Interviewer: What chemical problem does this site on the HTH hxlR-type domain-containing protein pose?

Designer: It mixes acidic and basic side chains with aromatic and aliphatic ones, across helices, strands and loops. A binder has to cover the greasy patches without burying charges that lack a partner. Every structure and binding effect here is predicted, and none is measured.

Interviewer: The target sequence is: MPVRINLPDACGLGLALSVIGGRWKAVILWELHERPLRFGELRRRLQGISEKVLYEQLREMGRDGVVRREVFEEAVLRVEYSLTPAGTALNDAAHVLAQWGLVHARREGLPVAAE

The starting minibinder, where all swaps are made, is: SRAEAARELRRLLRVVRRHLPGPAYQEAAGDFVFLFERLPPEQAEAFNRRLRAAVEGAERLSRREFRRRLRRLARELARETGHEGAFESDPLAD

A model of the two together, with the target as the first chain:
């Protein structure tokens, strides 16, 4: 189950968290923010995710309008995933939250993931 | 060979694009490429034969009918390759 937060209906924070909630979606946004990636490249960056779960996450994020899948069939057949403009904006917001989280962890002596 | 099968898949997807341009093409093509990349190599030609059969006569179908045919095929192939679950959250699926 994705992470659920009890916030008032139509709350902007609640709406954003409903899009990026769960274990993988925020990390997927981050991994795609610099350049398009192929499925295998993305999966290799996401240690422990199965192919099935990653594909499900990407399809959900596509329906939410934050990830784009493009097929290029001109010279060499390839598929790339990238952020939409909405996905880029959401990633920027998530990065601000992540920075607060790092400061919080240092202050409280909480473990922080390597890399 | 795997490389020959990949080239044939590309050619078949260009036929699909002619009949389903835009977002509908991207949806269908992305699904077929995902499934193709996860096949045992010896199944690549059979995969292409099924896709080729599905695009046969597409000019006599509406875009909606052709899209539905391709979605059905993708679901069948996903089931046969163990990826059926990945297609269950599609809002336009069965």
């Amino acid at each position: 189950m994705p992470v659920r937060i009890n916030l008032p209906d139509a709350c902007g924070l609640g709406l954003a968290l409903s899009v990026i909630g769960g274990r993988w979606k925020a990390v997927i946004l981050w991994e795609l923010h610099e350049r398009p990636l192929r499925f295998g490249e993305l999966r290799r960056r996401l240690q422990g995710i199965s192919e099935k779960v990653l594909y499900e996450q990407l399809r959900e994020m596509g329906r939410d309008g934050v990830v784009r899948r493009e097929v290029f069939e001109e010279a060499v057949l390839r598929v790339e995933y990238s952020l939409t403009p909405a996905g880029t904006a959401l990633n920027d917001a998530a990065h601000v939250l992540a920075q607060w989280g790092l400061v919080h962890a240092r202050r409280e002596g909480l473990p922080v993931a390597a890399e | 060979s795997r490389a020959e099968a990949a080239r044939e898949l590309r050619r078949l997807l260009r036929v699909v694009r002619r009949h389903l341009p835009g977002p509908a093409y991207q949806e269908a093509a992305g699904d077929f490429v995902f499934l193709f990349e996860r096949l045992p190599p010896e199944q690549a030609e059979a995969f292409n034969r099924r896709l080729r059969a599905a695009v046969e006569g597409a000019e006599r179908l509406s875009r909606r009918e052709f899209r539905r045919r391709l979605r059905r095929l993708a679901r069948e192939l996903a089931r046969e390759t163990g990826h059926e679950g990945a297609f269950e959250s599609d809002p336009l699926a069965d």

How do they meet?

Designer: The binder's first helix lies by the target loop spanning Glu73 to Leu77. Its second helix crosses target Arg69, Val71, Val79, Phe39 and Tyr55, and a late binder loop reaches target Tyr55 and Arg59. This design is the initial running best.

Interviewer: What does Ala86Asp do in that late loop?

Designer: It is predicted to leave binding about the same. Aspartate rests against target Tyr55 just as alanine does, and its charge finds no salt bridge. The running best stays.

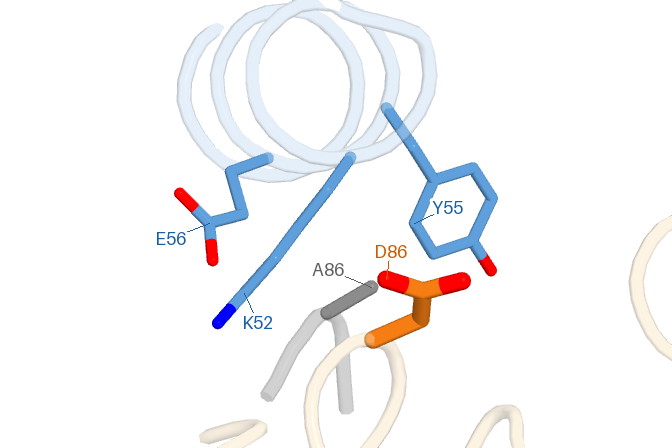
Ala86Asp near target Lys52, Tyr55 and Glu56, with the old side chain gray, the new one orange and target residues blue. Here and below, any dashes link polar atoms that lie close in one sampled model; the text goes by what most predictions agree on, which may be fewer bonds.

Interviewer: And Asp31Tyr, in the second helix?

Designer: That is expected to hurt. Asp31 hydrogen-bonds to target Tyr55 and forms a salt bridge with target Arg69, whereas tyrosine only grazes them. Binder Arg14 gains a hydrogen bond to the target's Glu73 backbone, apparently too little compensation. The swap is dropped.

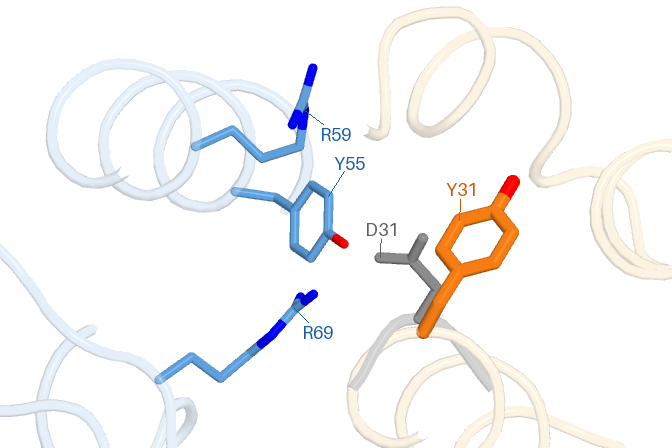
Asp31Tyr beside target Tyr55, Arg59 and Arg69.

Interviewer: Next door, what about Gly30Asn?

Designer: It is predicted to improve binding. Glycine hardly reaches the target, while asparagine sits against target Arg69 and makes a hydrogen bond involving backbone with target Tyr55. Binder Glu27 loses its hydrogen bond to that arginine, but the late loop gains contacts. A modest side chain probably fills spare room here. This becomes the running best.

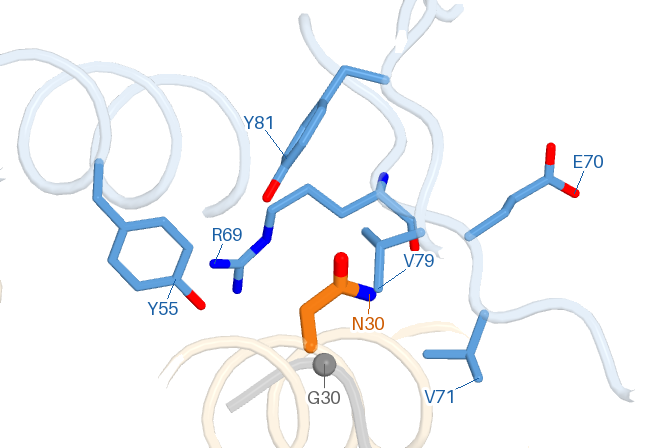
Gly30Asn among target Tyr55, Arg69, Val71 and Val79.

Interviewer: How do Arg10Tyr, Gln26Met and Glu37Ser fare together?

Designer: The variant is expected to be a far weaker binder, and is set aside. In the running best, Arg10 and Gln26 hydrogen-bond to the target backbone at Glu74 and Val71 respectively, while Glu37 is peripheral. Losing those polar side chains may matter, but the variant has no reliable placement, and no single swap can be blamed.

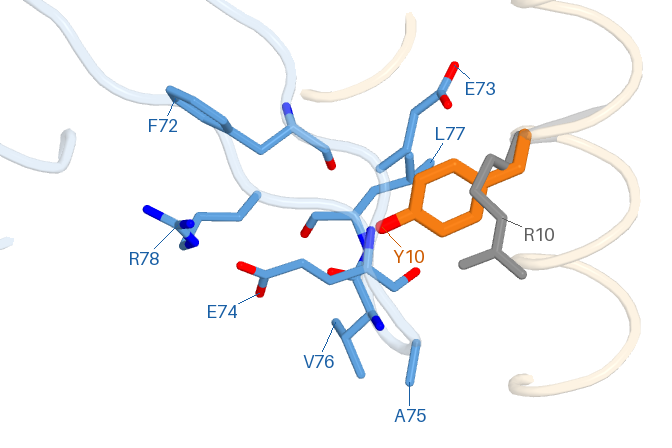
Arg10Tyr overlaid on the earlier pose, by target Glu73, Glu74 and Leu77.

Interviewer: What of Ala6Tyr, Gly85Gln and Ala86Tyr?

Designer: They are predicted to impair binding severely and are not kept. Ala6 skims target Leu77, Gly85 skims target Lys52 and Glu56, and Ala86 nestles against target Lys52 and Tyr55. All grow considerably, so crowding is plausible, though the modelled complex is too uncertain to show it.

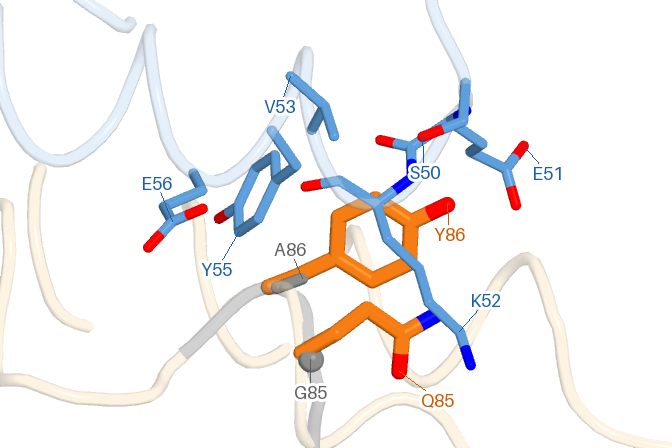
Ala86Tyr and Gly85Gln overlaid on the earlier pose, near target Lys52, Tyr55 and Glu56.

Interviewer: What happens with Asn30Trp?

Designer: That design is predicted to bind far worse. Asparagine fits beside target Tyr55 and Arg69, but with tryptophan no dependable arrangement emerges. I infer that the space accepts a small side chain and cannot hold an indole. Asn30 stays.

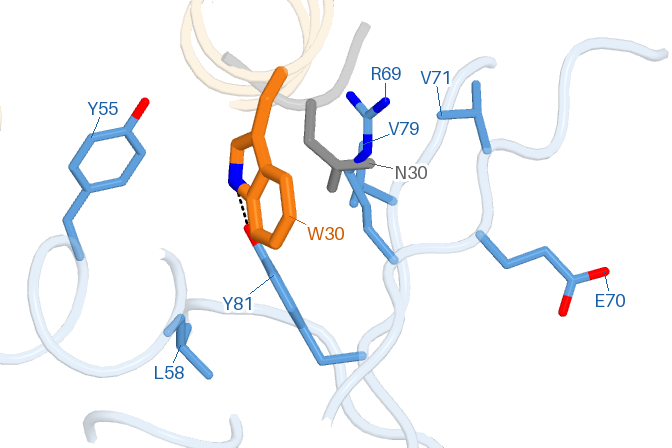
Asn30Trp among target Tyr55, Arg69, Val79 and Tyr81.

Interviewer: And Gln26Phe, also in the second helix?

Designer: It is expected to hurt badly and is discarded. Gln26 lies against target Glu70 and hydrogen-bonds to the target's Val71 backbone. A large nonpolar ring may suit that polar strand edge poorly, although the variant's position is too doubtful to tell.

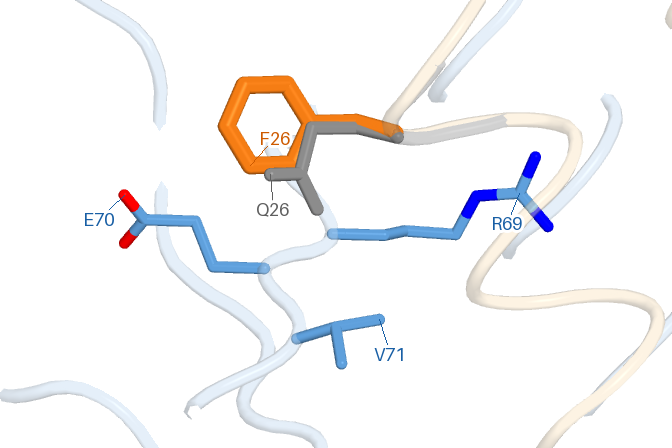
Gln26Phe overlaid on the earlier pose, beside target Arg69, Glu70 and Val71.

Interviewer: Suppose Asn30Ala, Val33Ile and Ala86Asn come together?

Designer: The result is expected to be a stronger binder. Ala30 gives up the hydrogen bond to target Tyr55 but touches target Arg69 and Val79. Ile33 keeps valine's contacts with target Val71 and Val79 and reaches Leu77 too, extending the hydrophobic cover. Asn86 adds hydrogen bonds involving backbone with target Lys52 and Arg59. The credit cannot be divided, and all three enter the running best.

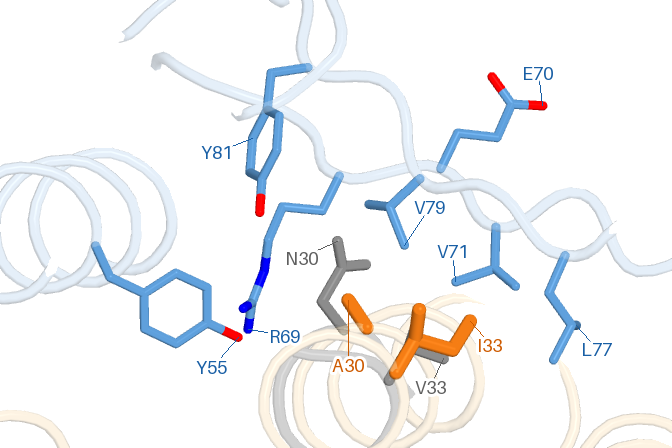
Asn30Ala and Val33Ile facing target Arg69, Val71, Leu77 and Val79.

Interviewer: Then what do Gln26Glu, Asn86Ala and Asp90Leu do?

Designer: They are expected to help, and they give the new running best. The local contacts don't explain why: positions 26 and 86 lose their hydrogen bonds, and position 90 loses its salt bridges to target Arg59 and Arg63. Elsewhere, binder Glu37 pairs with target Arg38, Arg10 bonds to the target's Glu73 backbone, and Ile33 meets target Arg78. The benefit may come from how the whole interface settles.

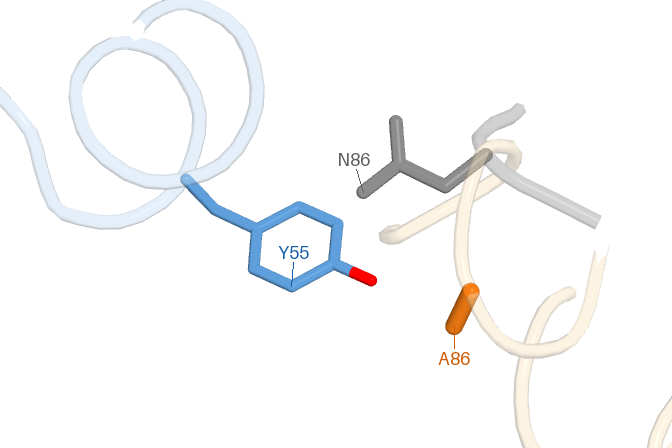
Asn86Ala near target Tyr55, with the old binder overlaid on the new pose.

Interviewer: How about Arg17Phe, Asp31Glu and Phe34Tyr?

Designer: Binding is predicted to be much worse, with no trustworthy pose, so the running best stands. Phenylalanine cannot reproduce Arg17's salt bridge to target Glu73. Glutamate lengthens the acid that meets target Tyr55 and Arg69, and tyrosine adds a hydroxyl where Phe34 leans on target Phe39, Glu51 and Tyr55. Any of these could contribute.

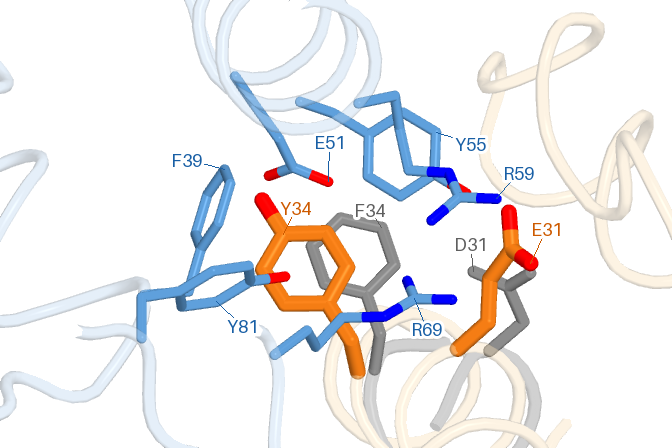
Phe34Tyr and Asp31Glu overlaid on the earlier pose, near target Phe39, Tyr55 and Arg69.

Interviewer: What does His83Ala do in the late loop?

Designer: It is predicted to impair binding greatly. His83 hydrogen-bonds to target Glu51 and fits against target Lys52 and Tyr55, while alanine keeps no lasting contact. Binder Glu27 also loses its salt bridge to target Arg69, and Asp31 its hydrogen bond to target Tyr55. The imidazole seems to anchor this region, and it stays.

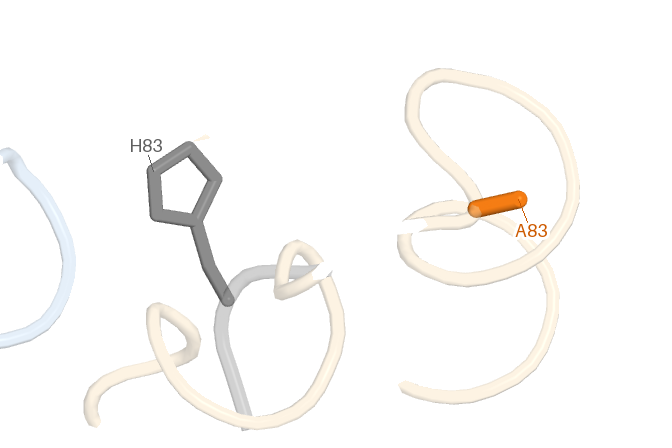
His83Ala, with the old binder overlaid on the new pose and no target residue close enough to draw.

Interviewer: And Arg10His, Glu27Val and Ala30Met?

Designer: These are expected to hurt a great deal and are left behind. Histidine lacks the reach of Arg10, which bonds to the target backbone at Glu73 and Ala75. Valine cannot keep Glu27's salt bridge to target Arg69, and methionine may crowd Ala30's spot against that arginine. With the docking unresolved, these remain inferences.

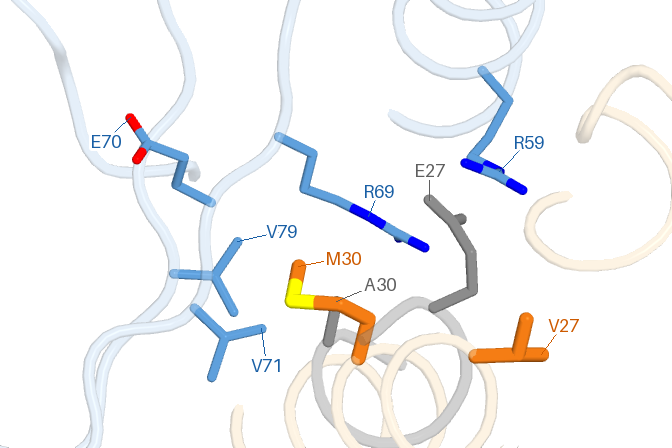
Ala30Met and Glu27Val overlaid on the earlier pose, near target Arg69, Val71 and Val79.

Interviewer: Where do Leu13Phe, Glu84Tyr and Glu88Trp lead?

Designer: To a design predicted to bind far worse, which is not adopted. Trp88 spreads over target Leu58, Arg59, Gly62, Arg69 and Tyr81, but Glu88's salt bridges to target Arg59 and Arg63 vanish. So does Glu84's to target Lys52, along with binder His83's hold on target Glu51. Neither Phe13 nor Tyr84 makes steady contact. The added aromatic surface apparently cannot repay the polar losses.

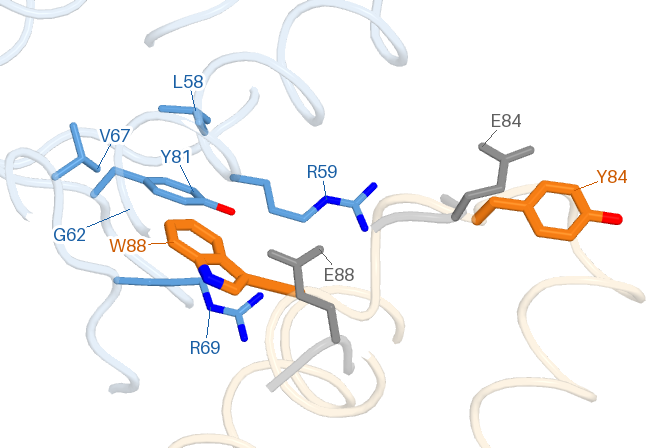
Glu88Trp and Glu84Tyr, with the old binder overlaid on the new pose and target Leu58, Arg59, Arg69 and Tyr81 drawn.

Interviewer: What about Phe34Lys, Glu37Tyr and His83Asp?

Designer: This is expected to be a much weaker binder, so none is retained. Lysine replaces a ring between target Phe39 and Tyr55 with a charge, tyrosine removes the acid paired with target Arg38, and aspartate could repel target Glu51 where histidine bonds to it. No credible complex emerges to separate these effects.

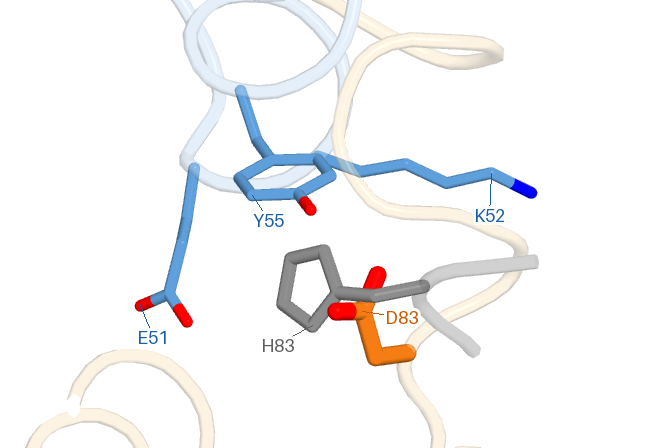
His83Asp overlaid on the earlier pose, by target Glu51, Lys52 and Tyr55.

Interviewer: And Leu13Gln, Glu27Met and Arg38Ile?

Designer: They are predicted to impair binding sharply and are rejected. Leu13 only brushes target Leu77, but binder Glu27 pairs with target Arg69, and binder Arg38 with target Glu51. Nonpolar replacements cannot supply those charges, a likely cost, though the variant's placement is uncertain.

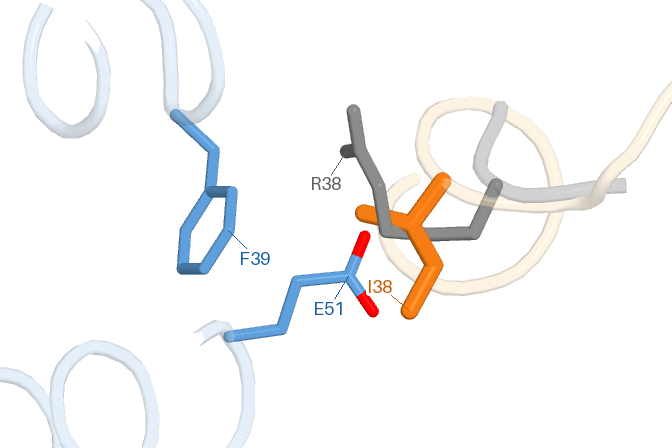
Binder Arg38Ile beside target Phe39 and Glu51.

Interviewer: What does Ile33Leu do alone?

Designer: It is expected to hurt substantially. Both isomers contact target Leu77, Arg78 and Val79, yet binder Arg38 and His83 lose their packing against target Glu51, and Glu84 loses its salt bridge to target Lys52. Perhaps the different branching alters how the helix sits. Ile33 stays.

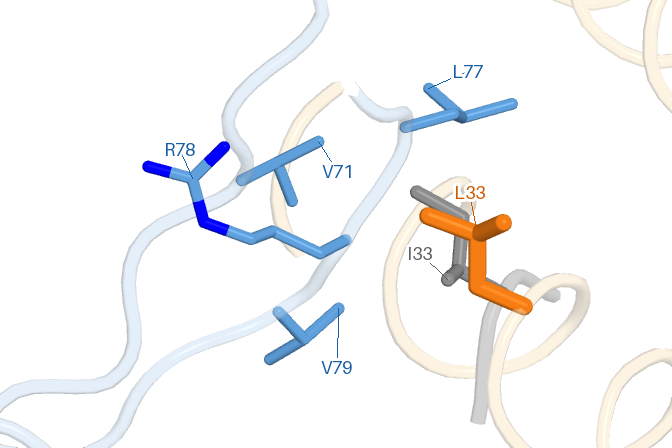
Ile33Leu against target Val71, Leu77, Arg78 and Val79.

Interviewer: And Phe87His, in the late loop?

Designer: The variant is predicted to bind much worse. Neither residue holds a steady target contact, so direct interactions don't explain it. Binder Glu27's salt bridge to target Arg69 and Asp31's hydrogen bond to target Tyr55 disappear, suggesting that phenylalanine may support the binder's own shape. It remains.

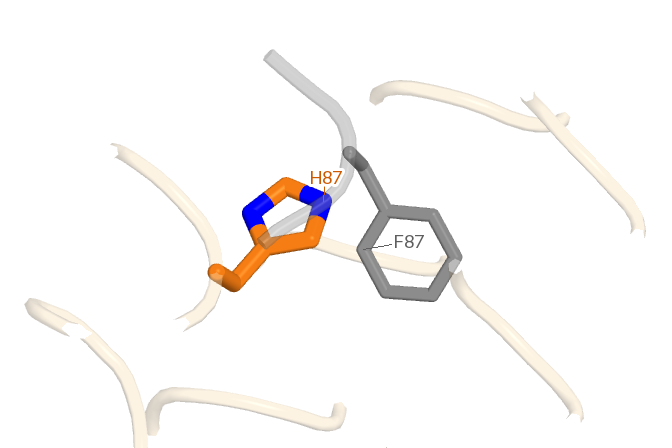
Phe87His, with the old binder overlaid on the new pose and no target residue within drawing range.

Interviewer: What if Glu26Gln, Ala30Gly and Ile33Val restore those starting residues?

Designer: That is expected to give a far weaker binder, and the running best holds. Gln26 regains its bond to the target's Val71 backbone and Val33 keeps isoleucine's partners, but Gly30 scarcely meets target Arg69. Binder Glu27, Asp31 and His83 all lose interactions. Glycine may loosen the helix, though this trial doesn't isolate it.

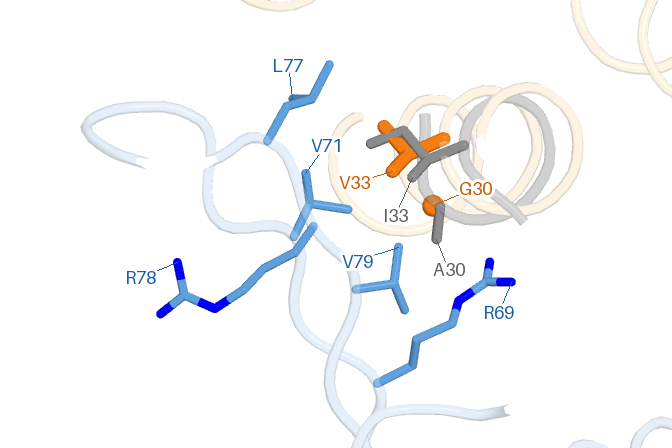
Ile33Val and Ala30Gly facing target Arg69, Val71, Leu77 and Val79.

Interviewer: How do Tyr25His, Ala86Ser and Glu88Tyr fare?

Designer: They are predicted to impair binding heavily and are not carried forward. His25 preserves tyrosine's hydrogen bond to target Glu73, and Ser86 moves against target Tyr55. Tyr88, however, loses the salt bridges to target Arg59 and Arg63. The binder shifts, and its Glu27 and Asp31 lose polar contacts. The missing charge is a plausible cause, but is not isolated.

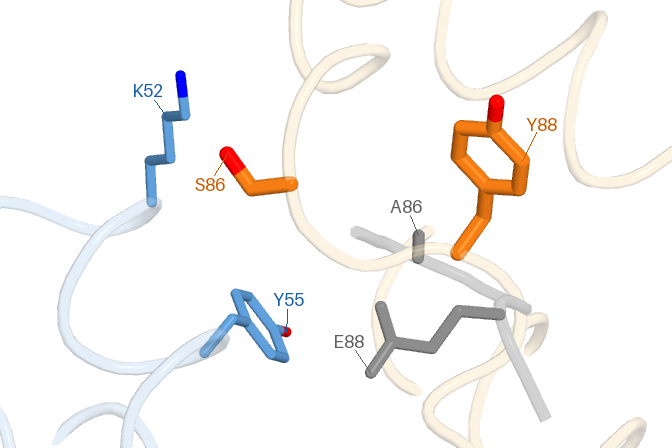
Glu88Tyr and Ala86Ser, with the old binder overlaid on the new pose and target Lys52 and Tyr55 drawn.

Interviewer: Which design is best overall?

Designer: The one carrying Gln26Glu, Gly30Ala, Val33Ile and Asp90Leu. It is predicted to bind far better than the start, with a confidently modelled interface.

Its sequence is: SRAEAARELRRLLRVVRRHLPGPAYEEAAADFIFLFERLPPEQAEAFNRRLRAAVEGAERLSRREFRRRLRRLARELARETGHEGAFESLPLAD

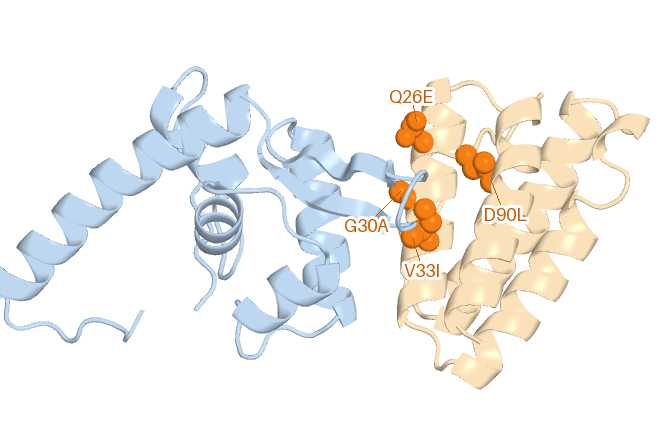
The final complex, with the target pale blue, the binder pale orange and side chains that differ from the start as orange spheres.

Interviewer: So what does this target want from a binder?

Designer: The predictions favor a closely fitted hydrophobic center. On the binder, that means a small side chain at 30 against target Arg69, isoleucine at 33 over target Leu77 and Val79, and phenylalanine at 34 against target Phe39 and Tyr55.

Around it, they favor matched polar partners. Binder Arg10, Arg17 and Tyr25 hold the target's Glu73 loop, Glu27 and Asp31 meet target Arg69, and Arg38 and His83 engage target Glu51. Binder Glu37 pairs with target Arg38, Glu84 with target Lys52, and Glu88 with target Arg59 and Arg63. Single swaps support Asp31, Ile33, His83 and, indirectly, Phe87; most other assignments rest on contacts and combined swaps.

They disfavor bulky rings at binder positions 26, 30 and 31, and trading paired charges for nonpolar surface. Even a conservative swap is best judged by its predicted effect across the whole interface.